# Fitting a nanobody to the active site of thioredoxin

How does a binder grip a small, greasy patch with charges around its rim? On thioredoxin from Rubinisphaera brasiliensis, a tryptophan and neighbouring prolines offer nonpolar surface, while nearby acidic and basic side chains need water or a suitable partner.

Target sequence: MAVKHANDSTFSQAVLQSNVPVLVDFHADWCPPCRMMDSTVNEIADELGPNADVVKVNVDDAQETAASYGIRSIPTFAVVHNGQVQTQLTGVVPKDQLLTELQRFTTM

Starting nanobody: DVQLQESGGGLVQAGGSLRLSCAASGSIDSLFAIGWWRQAPGKEREFVARIDIYGRTALADSVKGRFTISIDSAENTLALQMNRLKPEDTAVYYCFAMYWGDYWGQGTQVTVSS

Modelled complex:
């Protein structure tokens, strides 16, 4: 499953209306810690395949979305399931921690 | 570690102007981003304006056309020029910087009377 991208106009369809749990990666081009996480989120998307989605949201292209979820620092990772944020983690986060949070909502 | 100190807040009548300043302890030009957030009584802290390391600015829709954000590299300060102030701009304004961590100033009160 490839990593998806969303902005203010596509966030609801990509994240809130998803039939699987979604790992949302709030990031920006000016954020080196965000880029450090790129390989981790790609690995998560590959490992979970169709059982979850990974959606990247650039805060400079999605200012309303970032504001509505209280995103003050990046990177921030949100686990969204059935349109509701279940967990929010900020900073450089270990892969296993992101997987653990996301897999709470996957069907095995 | 980045220390931030705001100044320039105060009381102003609607339609007036204020200029906020934020002094940084390290080189302001090396930060990934620096900007302003504000918190009105009973509300959550909200984004106002940011300059990133590439020099690009972002402003909240509610302040576009009225507020200008800038850096004075020689003084190592961030400024927020606030024009045509409205009572709804009343809030504590916080300087915020991002580097390898999040850094917040103490806040400065801006009060806009009608």
């Amino acid at each position: 499953m490839a990593v998806k991208h969303a902005n203010d106009s596509t966030f609801s369809q990509a994240v809130l209306q998803s039939n699987v749990p979604v790992l949302v990666d709030f990031h920006a081009d000016w954020c080196p810690p965000c880029r450090m996480m790129d390989s981790t989120v790609n690995e998560i998307a590959d490992e979970l395949g169709p059982n979850a989605d990974v959606v990247k949201v650039n805060v400079d292209d999605a200012q309303e979305t970032a504001a509505s979820y209280g995103i003050r620092s990046i990177p921030t990772f949100a686990v969204v399931h059935n349109g509701q944020v279940q967990t929010q983690l900020t900073g450089v986060v270990p892969k296993d921690q992101l997987l653990t949070e996301l897999q709470r909502f996957t069907t095995m | 570690d980045v220390q931030l100190q705001e100044s320039g807040g105060g009381l102003v009548q609607a339609g007036g102007s204020l200029r906020l300043s934020c002094a940084a302890s390290g080189s302001i030009d090396s930060l990934f981003a620096i900007g302003w957030w504000r918190q009105a009584p009973g509300k959550e802290r909200e984004f106002v304006a940011r300059i990133d390391i590439y020099g690009r600015t972002a402003l909240a829709d509610s302040v576009k056309g009225r507020f200008t954000i800038s850096i004075d590299s020689a003084e190592n300060t961030l400024a927020l020029q606030m024009n045509r102030l409205k009572p709804e701009d009343t809030a504590v304004y916080y300087c915020f910087a991002m580097y390898w961590g999040d850094y917040w100033g103490q806040g400065t009160q801006v009060t806009v009377s009608s």

The structures here are computed, and every binding outcome is inferred from them, not measured. Numbering runs sequentially along each chain rather than by an antibody scheme. Swaps are always in the nanobody, and each trial is compared with the current lead, initially the starting design.

## Trial 1: Arg50→Ala, Asp52→Glu, Tyr54→Leu

Q: All three CDR2 residues lie against target Trp30. Arg50 also forms a salt bridge with target Asp60, which sits near the like-charged Asp52. What happens when they change together?

A: Predicted affinity falls sharply, and no reliable binding pose emerges. Losing the salt bridge may contribute, but the swaps cannot be separated here.

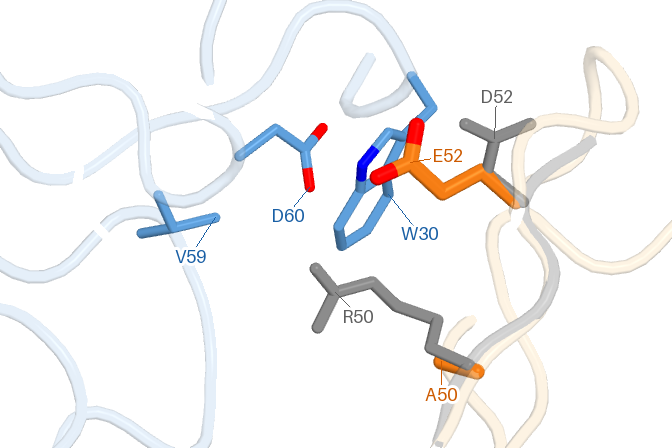
Asp52→Glu and Arg50→Ala overlaid on the earlier pose, with old side chains gray, new ones orange, and target Trp30, Val59 and Asp60 blue. These views use one predicted model apiece and draw its polar contacts as dashes; the text follows the consensus of the predictions, so the two can differ.

## Trial 2: Tyr54→Leu

Q: Tyr54 rests on target Trp30. What does leucine do here on its own?

A: The design ranks far worse, and its placement is uncertain. A branched aliphatic group may be a poor substitute for a flat ring against tryptophan.

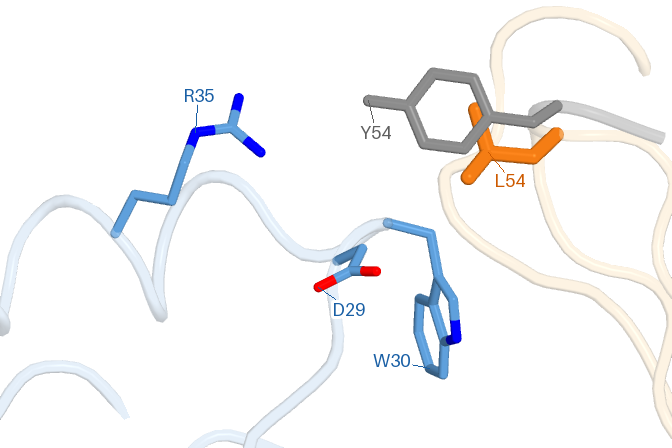
Tyr54→Leu beside target Asp29, Trp30 and Arg35.

## Trial 3: Asp52→Leu

Q: Asp52 touches target Trp30 but carries a negative charge near target Asp60. How does an uncharged leucine fare?

A: The predicted effect is strongly negative, with no dependable pose. The contacts do not explain this, though aspartate might help shape the loop.

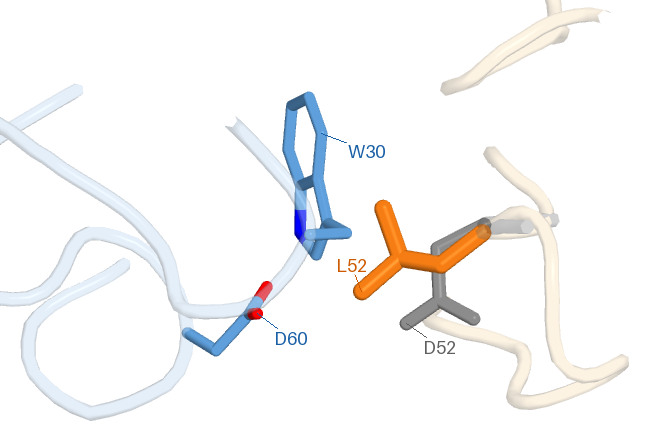
Asp52→Leu overlaid on the earlier pose, with target Trp30 and Asp60.

## Trial 4: Tyr54→Gln

Q: Suppose the tyrosine against target Trp30 becomes a polar glutamine. Which way does the prediction move?

A: This variant is much less likely to bind, by the model, and finds no clear placement. Since leucine also loses, the aromatic ring probably matters.

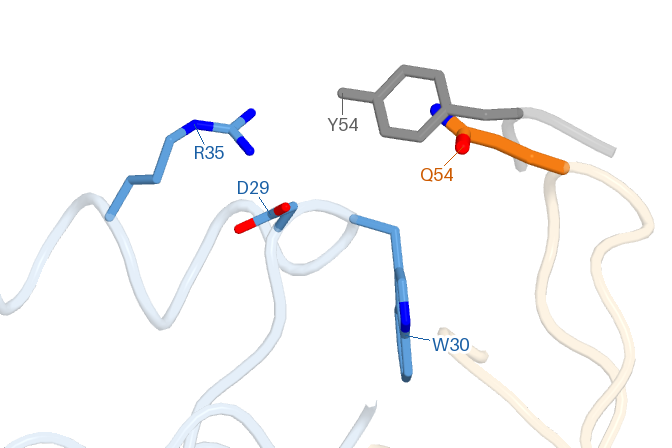
Tyr54→Gln near target Asp29, Trp30 and Arg35.

## Trial 5: Asp52→Ser, Tyr99→Asn, Asp102→Ser

Q: Asp52 contacts target Trp30. In CDR3, Tyr99 grazes target Pro33 and Asp102 hydrogen-bonds to target Ser73. What do smaller, neutral polar residues do?

A: Together they are predicted to impair binding severely. The complex is too uncertain to interpret, and no single swap can be blamed.

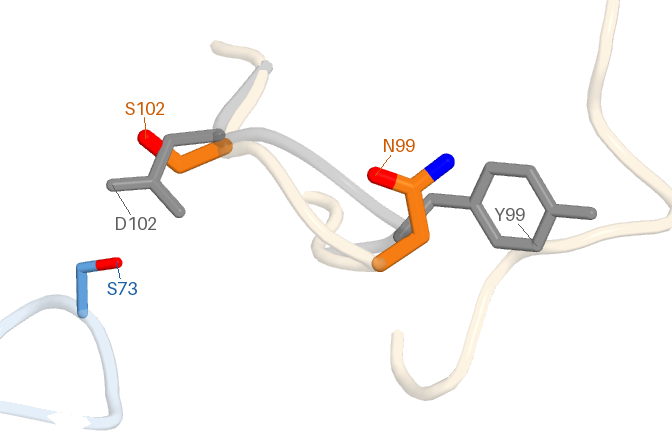
Tyr99→Asn and Asp102→Ser overlaid on the earlier pose, with target Ser73.

## Trial 6: Arg50→Phe, Ile53→Ser, Met98→Pro

Q: Arg50 meets target Trp30 and Asp60, Ile53 brushes that tryptophan, and Met98 in CDR3 lies against target Trp30, Ser73 and Ile74. How does this combination rank?

A: It ranks far worse, without a trustworthy pose. The lost charge pair or proline's backbone constraint could be responsible, but neither is isolated.

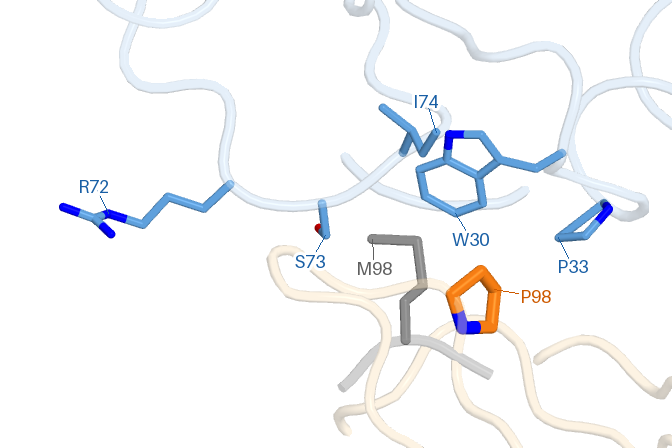
Met98→Pro with target Trp30, Ser73 and Ile74.

## Trial 7: Phe32→His

Q: Phe32 in CDR1 covers target Pro32 and Pro33. What follows from exchanging one ring for another?

A: Predicted affinity falls steeply, and the binding geometry is unresolved. Histidine is smaller and more polar, so it probably suits the nonpolar proline rings less well.

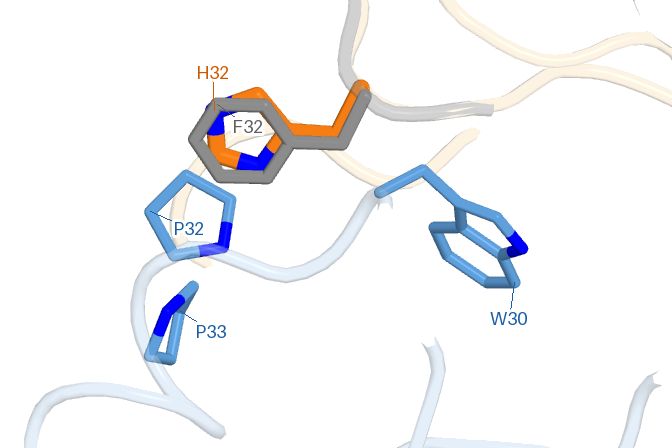
Phe32→His overlaid on the earlier pose, with target Trp30, Pro32 and Pro33.

## Trial 8: Met98→Phe

Q: The flexible Met98 touches target Trp30, Ser73 and Ile74. What does a rigid ring do there?

A: The predicted effect is strongly positive, and this design becomes the current lead. Phe98 keeps target Trp30 and now meets target Cys31 and Pro33 in place of the serine and isoleucine. Its broad face plausibly fits this nonpolar patch better than a thin chain does.

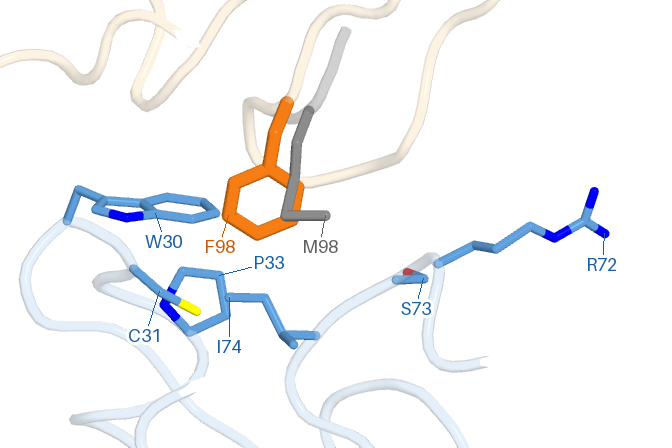
Met98→Phe among target Trp30, Cys31, Pro33, Ser73 and Ile74.

## Trial 9: Phe32→Leu, Leu59→Val, Phe96→Val

Q: Phe32 sits on target Pro32 and Pro33, Leu59 in CDR2 skims target Gln63, and Phe96 in CDR3 just reaches target Arg72. What if all three shrink but stay hydrophobic?

A: Binding becomes much less likely, by the model, with no convincing pose. Reduced packing, at the interface or within the nanobody, is a possible cause.

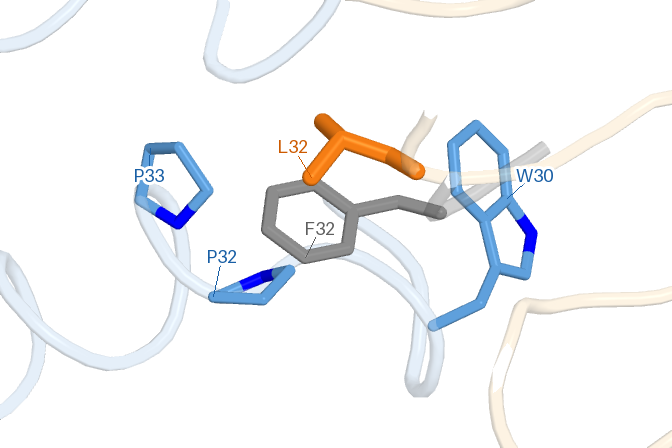
Phe32→Leu beside target Trp30, Pro32 and Pro33.

## Trial 10: Asp52→Trp, Ala58→Tyr, Trp100→Leu

Q: Asp52 adjoins target Trp30, Ala58 lightly touches target Asp60 and Gln63, and Trp100 covers target Pro32, Pro33 and Met36. What comes of adding bulk in CDR2 while trimming CDR3?

A: The variant ranks far worse and cannot be placed reliably. Crowding in CDR2 and lost cover over the target's prolines are both plausible reasons.

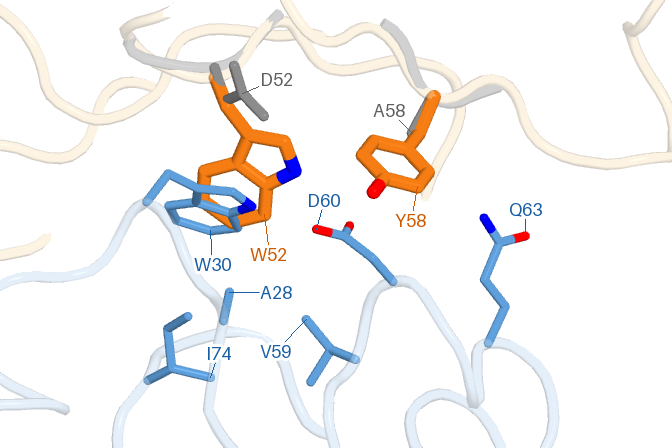
Asp52→Trp and Ala58→Tyr overlaid on the earlier pose, with target Trp30, Asp60 and Gln63.

## Trial 11: Phe98→Asp

Q: Phe98 nestles against target Trp30, Cys31 and Pro33. How does a short acidic side chain compare?

A: Predicted affinity falls a long way, and no credible pose remains. Burying a carboxylate among nonpolar groups would probably strip its water without compensation.

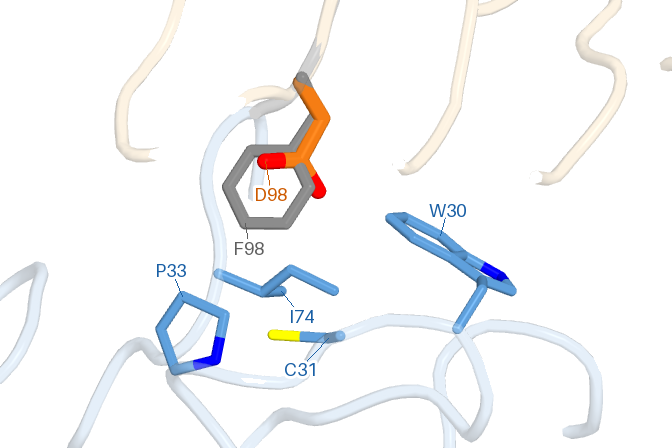
Phe98→Asp overlaid on the earlier pose, with target Trp30, Cys31 and Pro33.

## Trial 12: Asp102→Ser

Q: Asp102 hydrogen-bonds to target Ser73. What happens with serine as the only swap?

A: The swap is predicted to impair binding greatly. Ser102 makes only glancing contact with target Ser73, and the hydrogen bond is gone, perhaps because serine is too short.

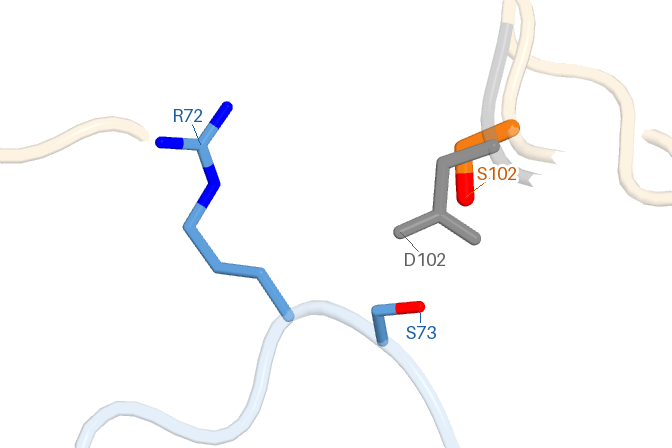
Asp102→Ser near target Arg72 and Ser73.

## Trial 13: Phe96→Asp

Q: Phe96 is in marginal contact with the positively charged target Arg72. What does a negative charge do here?

A: The predicted effect is large and negative, and the uncertain pose gives no evidence of a salt bridge. So slight a contact cannot explain the drop, but the ring may support the nanobody's own structure.

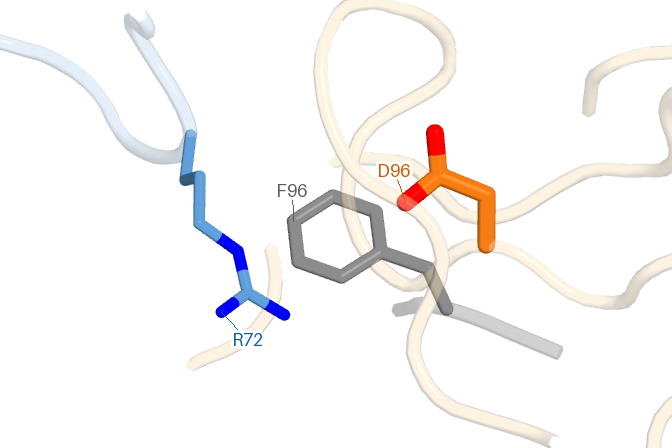
Phe96→Asp beside target Arg72.

## Trial 14: Ala33→Met

Q: The small Ala33 in CDR1 sits against target Trp30. What does a longer hydrophobic chain bring?

A: The design ranks far worse. Met33 still contacts target Trp30 but gains no new partner, so its bulk may disturb an already close fit.

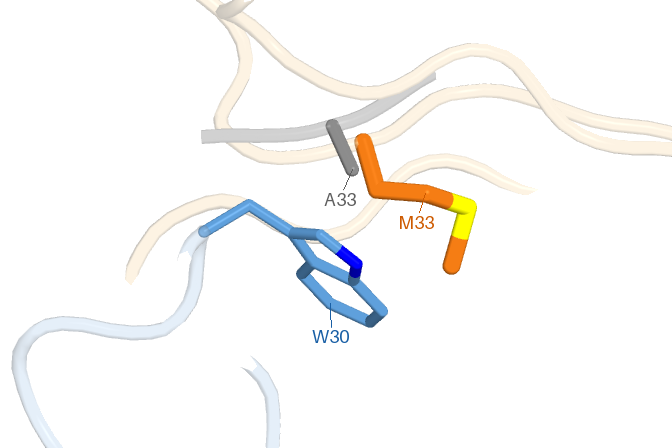
Ala33→Met next to target Trp30.

## Trial 15: Phe98→Trp

Q: Phe98 meets target Trp30, Cys31 and Pro33. How does a larger ring with an NH group fare?

A: Predicted affinity rises, making this the current lead. Trp98 keeps target Trp30, gives up the cysteine and proline contacts, and hydrogen-bonds to the backbone of target Arg72. Nanobody Trp104 also settles against that arginine, and these gains apparently outweigh the losses.

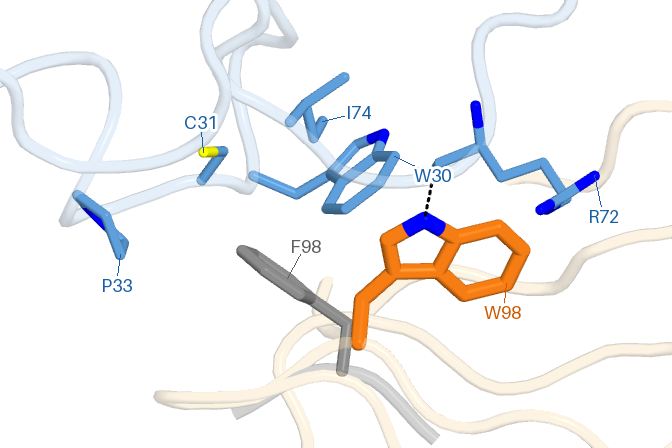
Phe98→Trp among target Trp30, Cys31, Pro33 and Arg72.

## Trial 16: Ala58→Leu, Phe96→Tyr, Trp98→Phe

Q: Ala58 grazes target Asp60 and Gln63, and Phe96 brushes target Arg72. Trp98 contacts target Trp30 and bonds to that arginine's backbone. What is the net effect of swapping all three?

A: The combination is predicted to improve binding and becomes the current lead. Leu58 now presses against target Asp60 and Gln63, Tyr96 still only brushes target Arg72, and Phe98 trades the backbone bond for target Cys31 and Pro33. Elsewhere, nanobody Phe32 loses target Pro33, and nanobody Trp104 loses target Arg72.

Phenylalanine at 98 ranks below tryptophan when that is the only difference, so the gain probably involves Leu58, Tyr96 or both. Neither is tested alone.

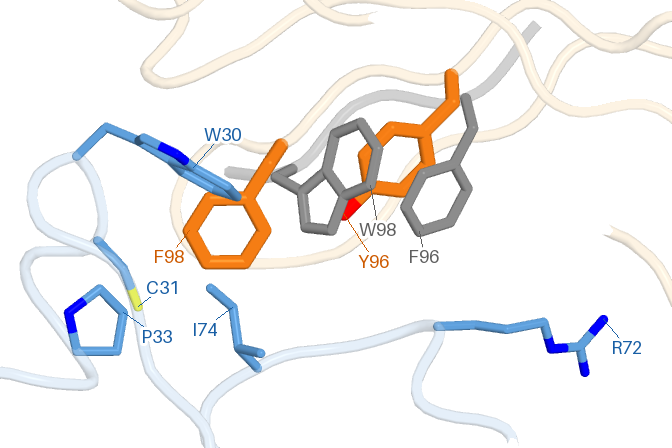
Trp98→Phe and Phe96→Tyr with target Trp30, Cys31, Pro33 and Arg72.

## What this target wants

The best design overall comes from trial 16. It carries Ala58→Leu, Phe96→Tyr and Met98→Phe, and ranks far better than the start.

Final nanobody: DVQLQESGGGLVQAGGSLRLSCAASGSIDSLFAIGWWRQAPGKEREFVARIDIYGRTLLADSVKGRFTISIDSAENTLALQMNRLKPEDTAVYYCYAFYWGDYWGQGTQVTVSS

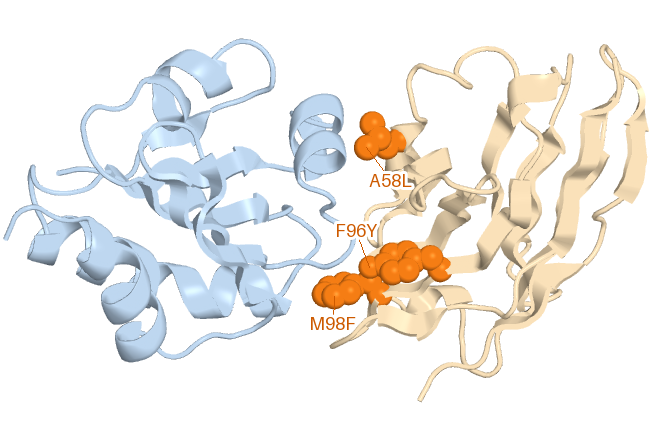
The final complex, with the target pale blue, the nanobody pale orange, and side chains that differ from the start as orange spheres.

The predictions favor surrounding target Trp30 with an aromatic ring at nanobody position 98, tyrosine at 54 and a small alanine at 33. They also favor keeping Asp52, despite the like charge nearby. Nanobody Phe32 and Trp100 supply aromatic cover for the target's prolines, although Trp100 is never swapped alone.

At the rim, the favored design keeps Asp102 bonded to target Ser73 and pairs Arg50 and Arg56 with target Asp60 and Asp29, though neither salt bridge is tested separately. Leucine at 58 and tyrosine at 96 are favored as a pair.

The predictions argue against aspartate at 96 or 98, histidine at 32, methionine at 33, serine at 102 and removing the ring at 54.